# A helical minibinder against an IS1595 family transposase

The target is an IS1595 family transposase from Paenibacillus, possibly just one domain of it.

Target sequence: METAAMSGDYESFCDRFASESACAAALFSAKWPAGFVCPRCSHTQAYALRCRRLLYECSGCGHQTSLLVGTVMEGSRTPLRKWFLAMFLISRPEKGTSAI

Starting binder: SKRKKVDKLFDKLQDLIEKKKKKMIKKGEVPEELEDIFKSGKIKKFLKKLKEQVKGIFSGENVSDAKVPLIILRLLMSGKPKKIVQEILEVVN

Backbone model:
Amino acid sequence: METAAMSGDYESFCDRFASESACAAALFSAKWPAGFVCPRCSHTQAYALRCRRLLYECSGCGHQTSLLVGTVMEGSRTPLRKWFLAMFLISRPEKGTSAI
Amino acid sequence: SKRKKVDKLFDKLQDLIEKKKKKMIKKGEVPEELEDIFKSGKIKKFLKKLKEQVKGIFSGENVSDAKVPLIILRLLMSGKPKKIVQEILEVVN
């Protein structure tokens, strides 16, 4: 087998974060590790609104909140996947960067 | 202070990231779909925003929202940035 390990690392990352929904799931788990919590009324049920980017509507009080509110990505038009991939590629070890 | 320490750590992180970015551009290693991000200063601006949100943790902001910047930092937990990111995460612990 050839040195597919380097390609495999990149391909494995792309497979995990192939879509906006996959990237959004990672952020969701960070923001709401025990599931959605409405910032207005603390209700734990919400509907995902597909007509607007990453918007949720609390089923208890009707408050609408975005996954991205209060985050570094708030107001950004750049897809989450591009940010995730960019950060991954930048942090990845590089051949030929050894001190000797 | 913790805010001052985070500032210094982020400056080091940004320097490493800018060097890696320039190297990738020079070597033609930037995927076509990411060229607009790499060649536009967006990464520098993004990291500056990330720094400000992490520093906001020390001013008593909502803890739930503050954890999302930490997920972004964890994406940088390999290669040369890893140690710096670990130090940042320990300061905000």
């Amino acid at each position: 087998m050839e040195t597919a390990a380097m390609s495999g690392d990149y391909e494995s990352f792309c497979d995990r974060f192939a879509s906006e929904s996959a990237c959004a799931a990672a952020l969701f788990s960070a923001k709401w590790p025990a599931g959605f919590v409405c910032p207005r009324c603390s209700h734990t049920q919400a509907y995902a609104l597909r007509c607007r980017r990453l918007l949720y509507e609390c089923s208890g009080c009707g408050h609408q909140t975005s996954l991205l509110v209060g985050t570094v990505m708030e107001g950004s038009r750049t897809p989450l996947r591009k940010w995730f991939l960019a950060m991954f590629l930048i942090s990845r070890p590089e051949k030929g960067t050894s001190a000797i | 202070s913790k805010r001052k320490k985070v500032d210094k750590l982020f400056d080091k992180l940004q320097d490493l990231i800018e060097k890696k970015k320039k190297k990738m551009i020079k070597k033609g290693e930037v995927p076509e779909e990411l060229e607009d991000i790499f060649k536009s200063g967006k990464i520098k601006k993004f990291l500056k925003k990330l720094k400000e949100q992490v520093k906001g943790i020390f001013s008593g902001e909502n803890v739930s929202d503050a954890k999302v910047p930490l997920i972004i930092l964890r994406l940088l937990m390999s290669g040369k940035p890893k140690k710096i990111v670990q130090e940042i995460l320990e300061v905000v612990n």

The 93-residue binder has five helices. Helices 1 and 2 lie against the target's Arg81 to Glu94 stretch, helix 3 covers target Thr71 to Met73 and Trp83, and helix 4 reaches from target Ala30 and Lys31 across to Ser91.

Nothing here is measured in a lab: every structure is modelled, and every effect is judged from a computed interface. Substitutions are always in the binder, and each design is compared with the reference, the best so far.

## Helices 1 to 3 and the first loop

Problem: Binder Glu29, in the first loop, has no steady target contact. Does E29D enhance binding?

Solution: No, predicted binding is unaltered. Asp29 finds no partner either, although binder Lys23 now rests on target Glu94. Shortening an unengaged acid probably changes little. The starting design remains the reference.

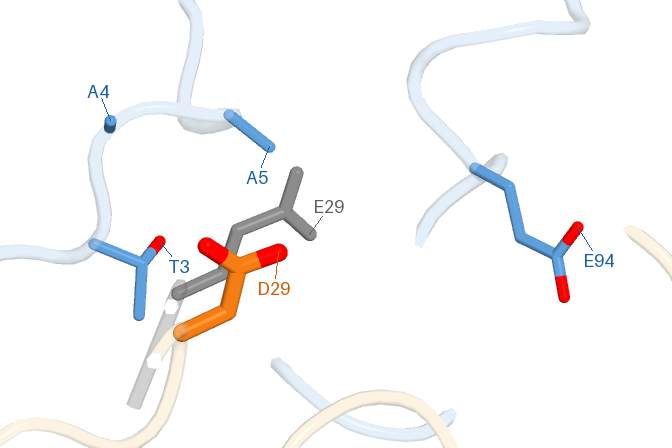
E29D near target Glu94, with the old side chain gray, the new one orange and target residues blue. Here and below, any dashes link polar atoms that lie close in one sampled model; the text goes by what most predictions agree on, which may be fewer bonds.

Problem: Binder Lys23 in helix 1 grazes target Glu94, and Phe38 in helix 2 packs on target Ala86 and Ile90. Does the K23P, F38K design hold on more tightly?

Solution: Seemingly not; its predicted grip loosens drastically, and no reliable pose emerges. Proline may disrupt the helix, and lysine puts a charge against nonpolar surface. Either could be responsible, and both are dropped.

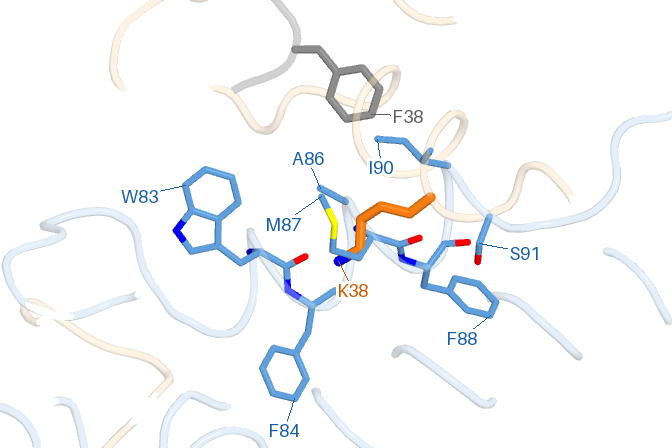
F38K laid onto the reference pose, with target Ala86, Met87 and Ile90.

Problem: Binder Glu33 in helix 2 forms a salt bridge with target Arg81 and a backbone hydrogen bond to target Lys82. Does E33S improve binding?

Solution: No, it makes predicted binding far worse, and the binder cannot be placed with confidence. Serine is short and neutral, so losing the salt bridge is the likely cause. Glu33 stays.

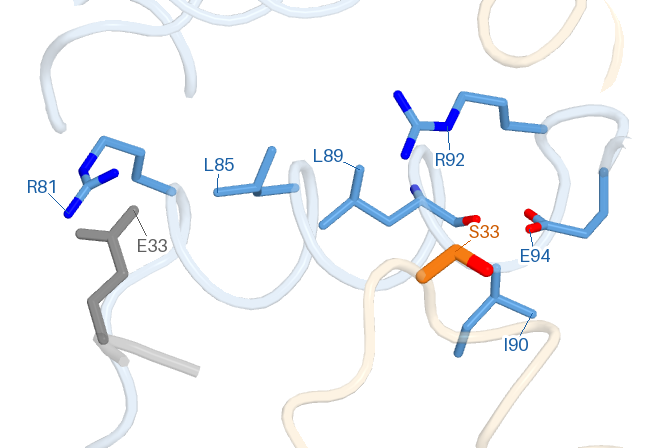
E33S laid onto the reference pose, with target Arg81 and Leu85.

Problem: Binder Lys26 in helix 1 makes no lasting target contact. Does K26E enhance binding?

Solution: No, computed binding is essentially unchanged. Glu26 is equally unengaged, while binder Lys20 picks up target Glu94. This position presumably faces solvent, where either charge is comfortable. The reference stands.

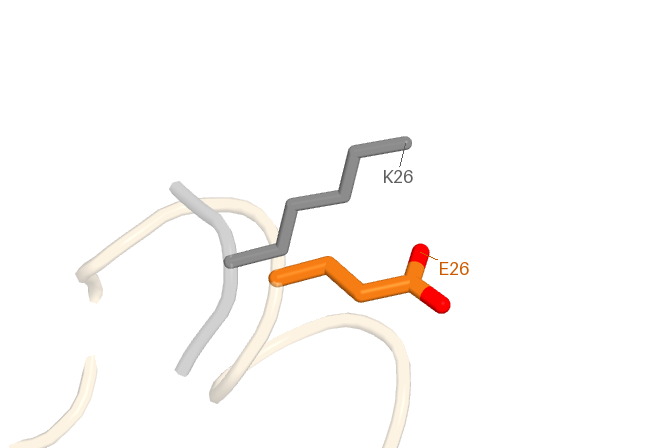
K26E, with no target residue close enough to be drawn.

Problem: In helix 3, binder Ile43 touches target Ile90, and Phe46 lies on target Val72, Met73, Trp83 and Met87. Do I43P and F46L tighten the hold?

Solution: Seemingly not; the modelled grip is far looser, with no dependable pose. Proline may distort the helix, and leucine offers less surface than the ring it replaces. We cannot separate the two effects, and neither substitution is kept.

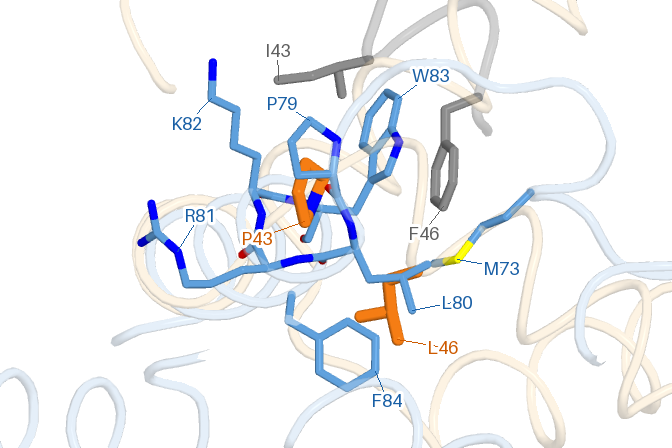
I43P and F46L laid onto the reference pose, with target Met73 and Trp83.

Problem: In helix 1, binder Lys5 has no steady target contact, and Ile17 packs on target Ile90. Do K5E and I17T improve binding?

Solution: Yes, according to the prediction. Glu5 stays clear of the target, and Thr17 still touches Ile90. Elsewhere, binder Ile72 gains target Leu27 and Ala30, and binder Leu73 gains target Met87, while hydrogen bonds from binder Gln53 to target Thr71 and binder Gly79 to target Ser91 disappear. Helix 4 may be seated better, but the substituted residues' own contacts do not explain why, and neither can be credited alone. This design becomes the reference.

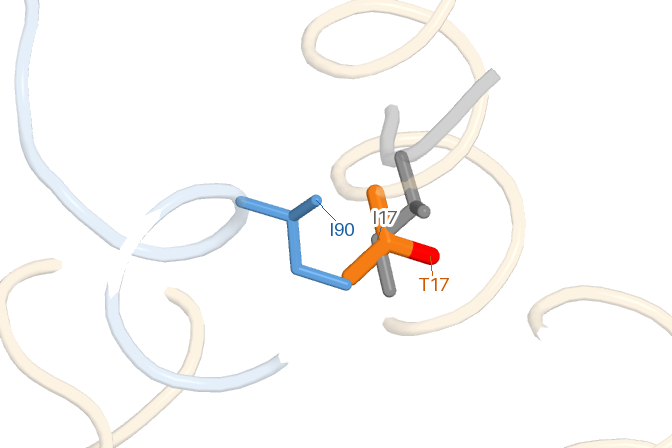
I17T beside target Ile90.

Problem: Binder Gly28 in the first loop has no regular target partner, and Glu33 pairs with target Arg81. Does the G28W, E33Q design enhance binding?

Solution: No, it sharply reduces predicted binding and yields no trustworthy pose. Glutamine keeps glutamate's length without its charge, which fits the E33S result. However, tryptophan could also strain a loop that needs glycine's flexibility. Both are discarded.

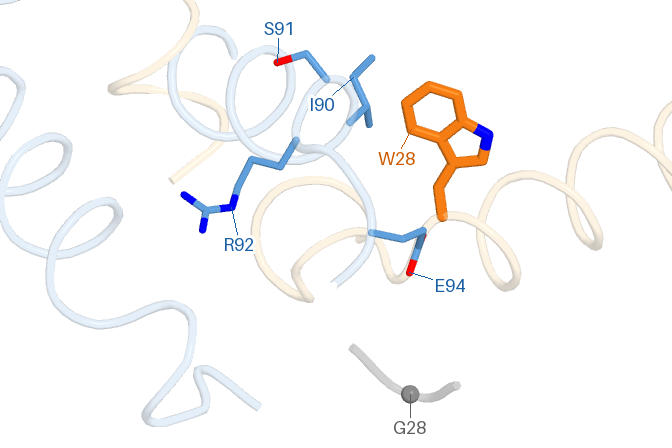
G28W laid onto the reference pose, with target Ile90, Arg92 and Glu94.

## Helix 4 and the nonpolar surface

Problem: Binder Pro69 in helix 4 sits on target Thr71 and Val72. Does the P69L design hold on more tightly?

Solution: Seemingly not; its predicted grip stays similar. Leu69 keeps Thr71 but exchanges Val72 for Met73. Binder Lys23 replaces Lys27 in a salt bridge with target Glu94, binder Asp65 gains packing, and binder Leu75 loses target Phe17. These trades appear to cancel, and the reference is unchanged.

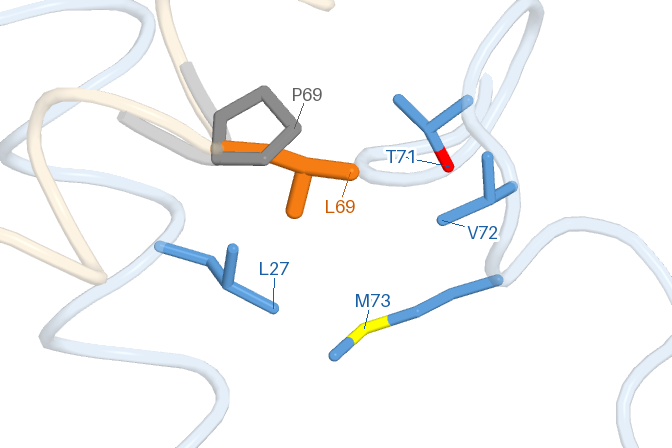
P69L among target Leu27, Thr71, Val72 and Met73.

Problem: Binder Ile43 in helix 3 now packs on target Met87 and Ile90. Does I43N improve binding?

Solution: No, computed binding is far worse, and the pose becomes uncertain. Asparagine is close to isoleucine in size, but its amide needs hydrogen bonds that these nonpolar side chains can hardly supply. Polarity is the likely problem, and Ile43 remains.

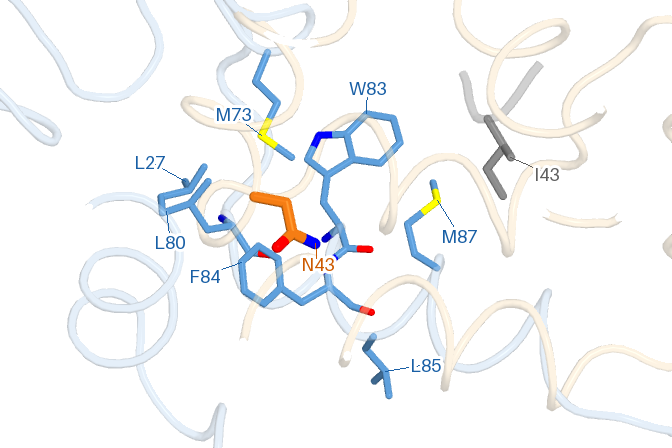
I43N laid onto the reference pose, with target Trp83 and Met87.

Problem: Return to binder Pro69, on target Thr71 and Val72. Does P69F enhance binding?

Solution: Yes, it enhances predicted binding. Phe69 keeps both contacts and adds target Leu27 and Met73, while binder Lys23 forms a salt bridge with target Glu94. Leucine also removed the proline and brought that salt bridge without benefit, so the gain probably comes from the broad ring spanning the patch. P69F joins the reference.

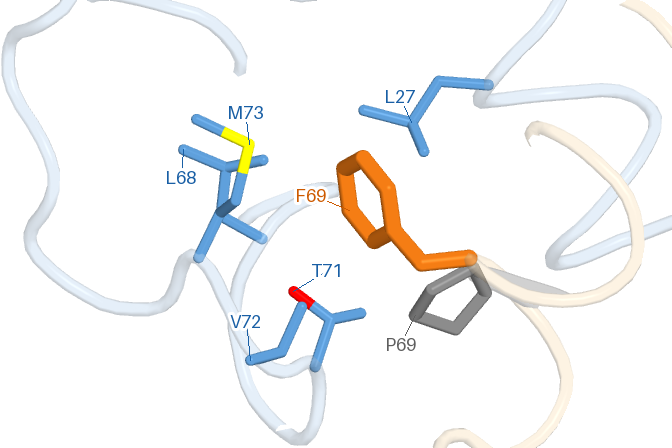
P69F among target Leu27, Leu68, Thr71, Val72 and Met73.

Problem: Binder Phe38 in helix 2 covers target Ala86 and Ile90. Does the F38L design grip more tightly?

Solution: Seemingly not; the modelled hold is much weaker. Leu38 only brushes those residues, and the pose shifts. Binder Leu34, Ile37 and Lys42 lose target Ala86, Lys82 and Trp83, respectively. Being nonpolar is apparently not enough: the ring's reach seems to seat the whole region. Phe38 is retained.

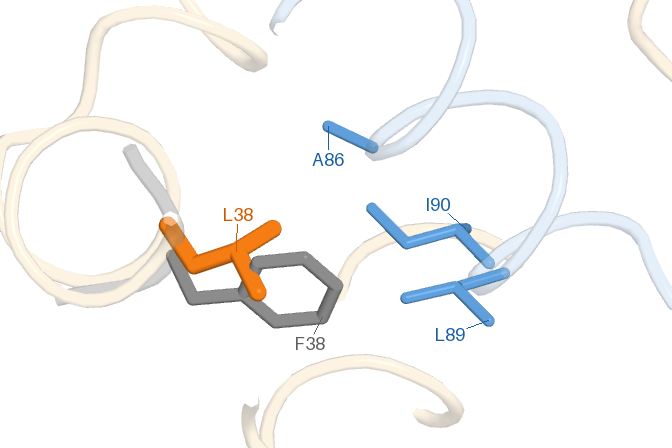
F38L with target Ala86, Leu89 and Ile90.

Problem: Binder Leu50 in helix 3 rests on target Val72, and Pro81 in helix 5 on target Ser91. Do L50A and P81E improve binding?

Solution: No, they make predicted binding worse. Glu81 still meets Ser91, but Ala50 scarcely reaches Val72. Binder Phe69 also loses target Leu27 and Thr71, and binder Lys42 loses target Trp83. A gap left by alanine could loosen this packing, though P81E may contribute. Neither goes forward.

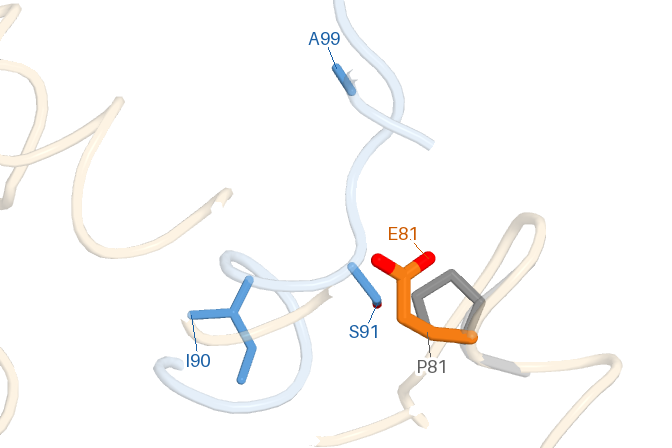
P81E with target Ile90 and Ser91.

Problem: Binder Leu34 in helix 2 touches target Lys82, Leu85 and Ala86, and Ile71 in helix 4 touches target Ala30. Does the L34I, I71M design enhance binding?

Solution: No, predicted binding is about the same. Both new residues keep the old partners. Binder Lys21 gains target Ile90 as binder Met77 loses it, and binder Glu33 gains target Leu85. Similar nonpolar side chains seem to serve equally well here, and the reference stands.

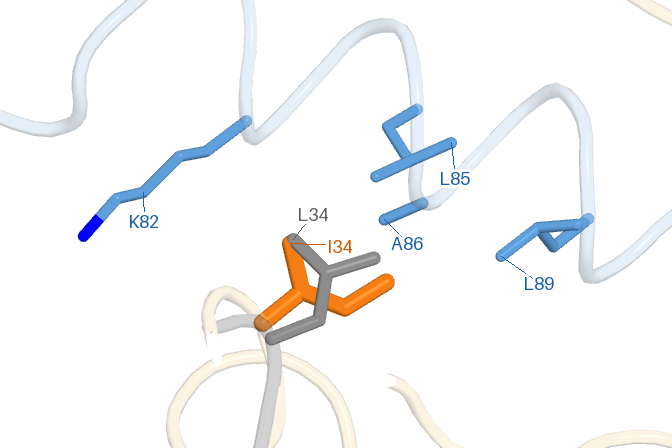
L34I with target Lys82, Leu85 and Ala86.

Problem: Consider binder Ile43 again, against target Met87 and Ile90. Does the I43W design hold on more tightly?

Solution: Seemingly yes, in the model. Trp43 keeps both partners and reaches target Trp83. Binder Asp36 gains a salt bridge to target Lys82, and binder Ile37 and Val68 gain target Ala86 and Leu27, although binder Lys23 and Met77 lose contacts. Together with I43N, this suggests a site that rewards a large, mostly nonpolar side chain. I43W enters the reference.

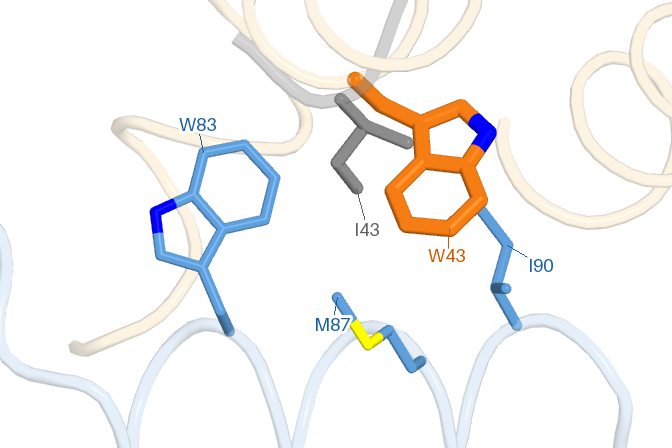
I43W with target Trp83, Met87 and Ile90.

## Charged residues at the edges

Problem: Binder Lys20 in helix 1 lies on target Ile90 and hydrogen bonds to the backbone of target Arg92. Does K20E improve binding?

Solution: No, predicted binding is far worse, with no credible pose. Glutamate cannot donate a hydrogen bond as lysine does, and nearby target Glu94 may repel it. The same reversal was harmless at the unengaged position 26. Lys20 stays.

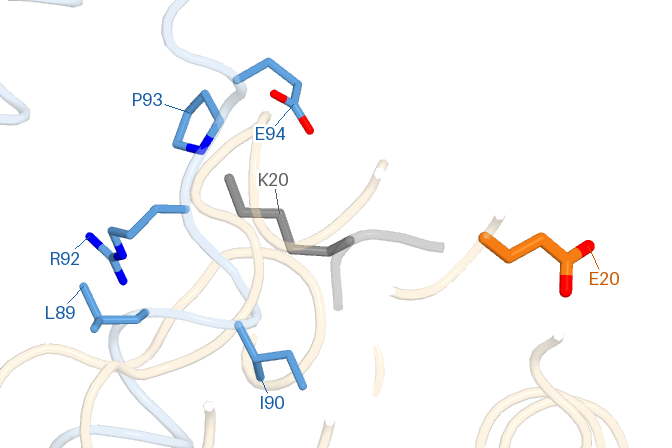
K20E laid onto the reference pose, with target Ile90, Arg92 and Glu94.

Problem: Binder Asp65 in helix 4 forms a salt bridge with target Lys31 and touches target Gly70. Does D65A enhance binding?

Solution: No, computed binding is unaltered. Ala65 keeps Gly70 and gives up the salt bridge. That pair may be exposed enough for water to offset its benefit. The reference does not change.

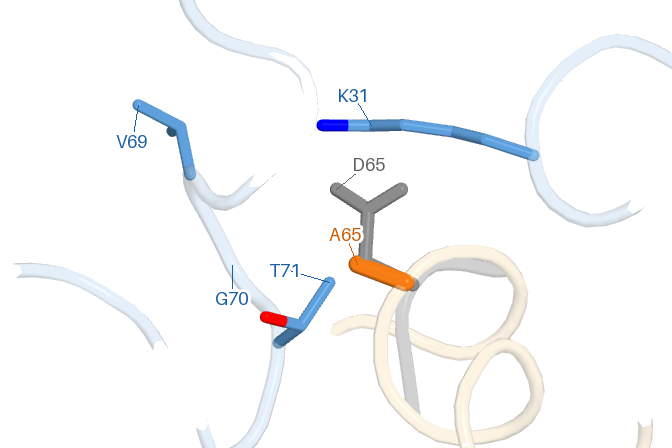
D65A with target Lys31 and Gly70.

Problem: At that same binder Asp65, beside target Lys31 and Gly70, does D65N tighten the hold?

Solution: Seemingly not; the predicted grip stays similar. Asn65 hydrogen bonds to Lys31 and still touches Gly70, while binder Ser64 bonds to the Lys31 backbone. As with alanine, the charge appears dispensable. The reference keeps Asp65.

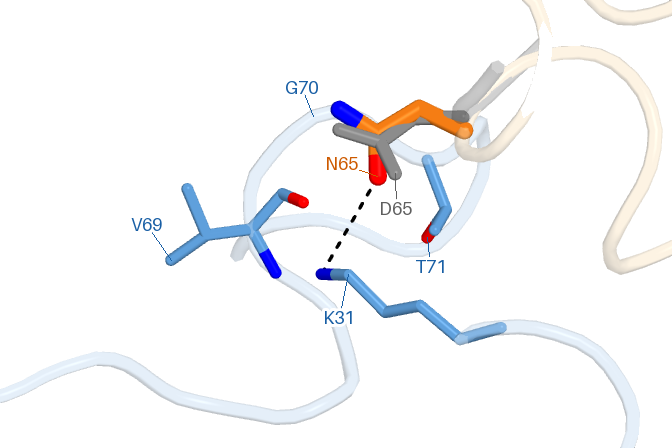
D65N with target Lys31 and Gly70.

## What this target wants

The best design carries K5E, I17T, P69F and I43W. Its interface is confidently modelled, and its predicted binding is far better than that of the starting design.

Final binder: SKRKEVDKLFDKLQDLTEKKKKKMIKKGEVPEELEDIFKSGKWKKFLKKLKEQVKGIFSGENVSDAKVFLIILRLLMSGKPKKIVQEILEVVN

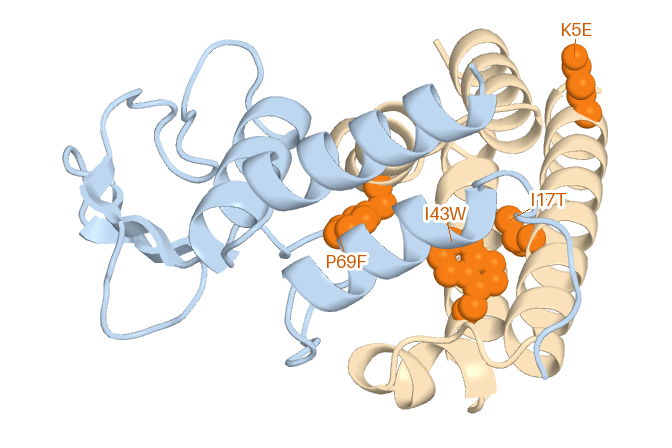
The final complex, with the target pale blue, the binder pale orange and the side chains that differ from the start as orange spheres.

The predictions favor broad aromatic side chains over the target's nonpolar surface: binder Phe38 on target Ala86 and Ile90, Trp43 on target Trp83, Met87 and Ile90, and Phe69 between target Leu27 and Thr71 to Met73. Binder Phe46 and Leu50 also look worth keeping, although each was changed only in a pair.

At the edges, the predictions favor an acid at binder position 33, facing target Arg81, and lysine at position 20, reaching the target's Arg92 backbone. Binder positions 26, 29 and 65 tolerate the changes tried, as do 34 and 71 with similar nonpolar residues, so a modelled salt bridge is not always a necessary one.

They disfavor a smaller side chain at binder position 38, a small polar one at 43, loss of the acid at 33 and charge reversal at 20. New prolines in helices are suspect too, though they appear only alongside other substitutions.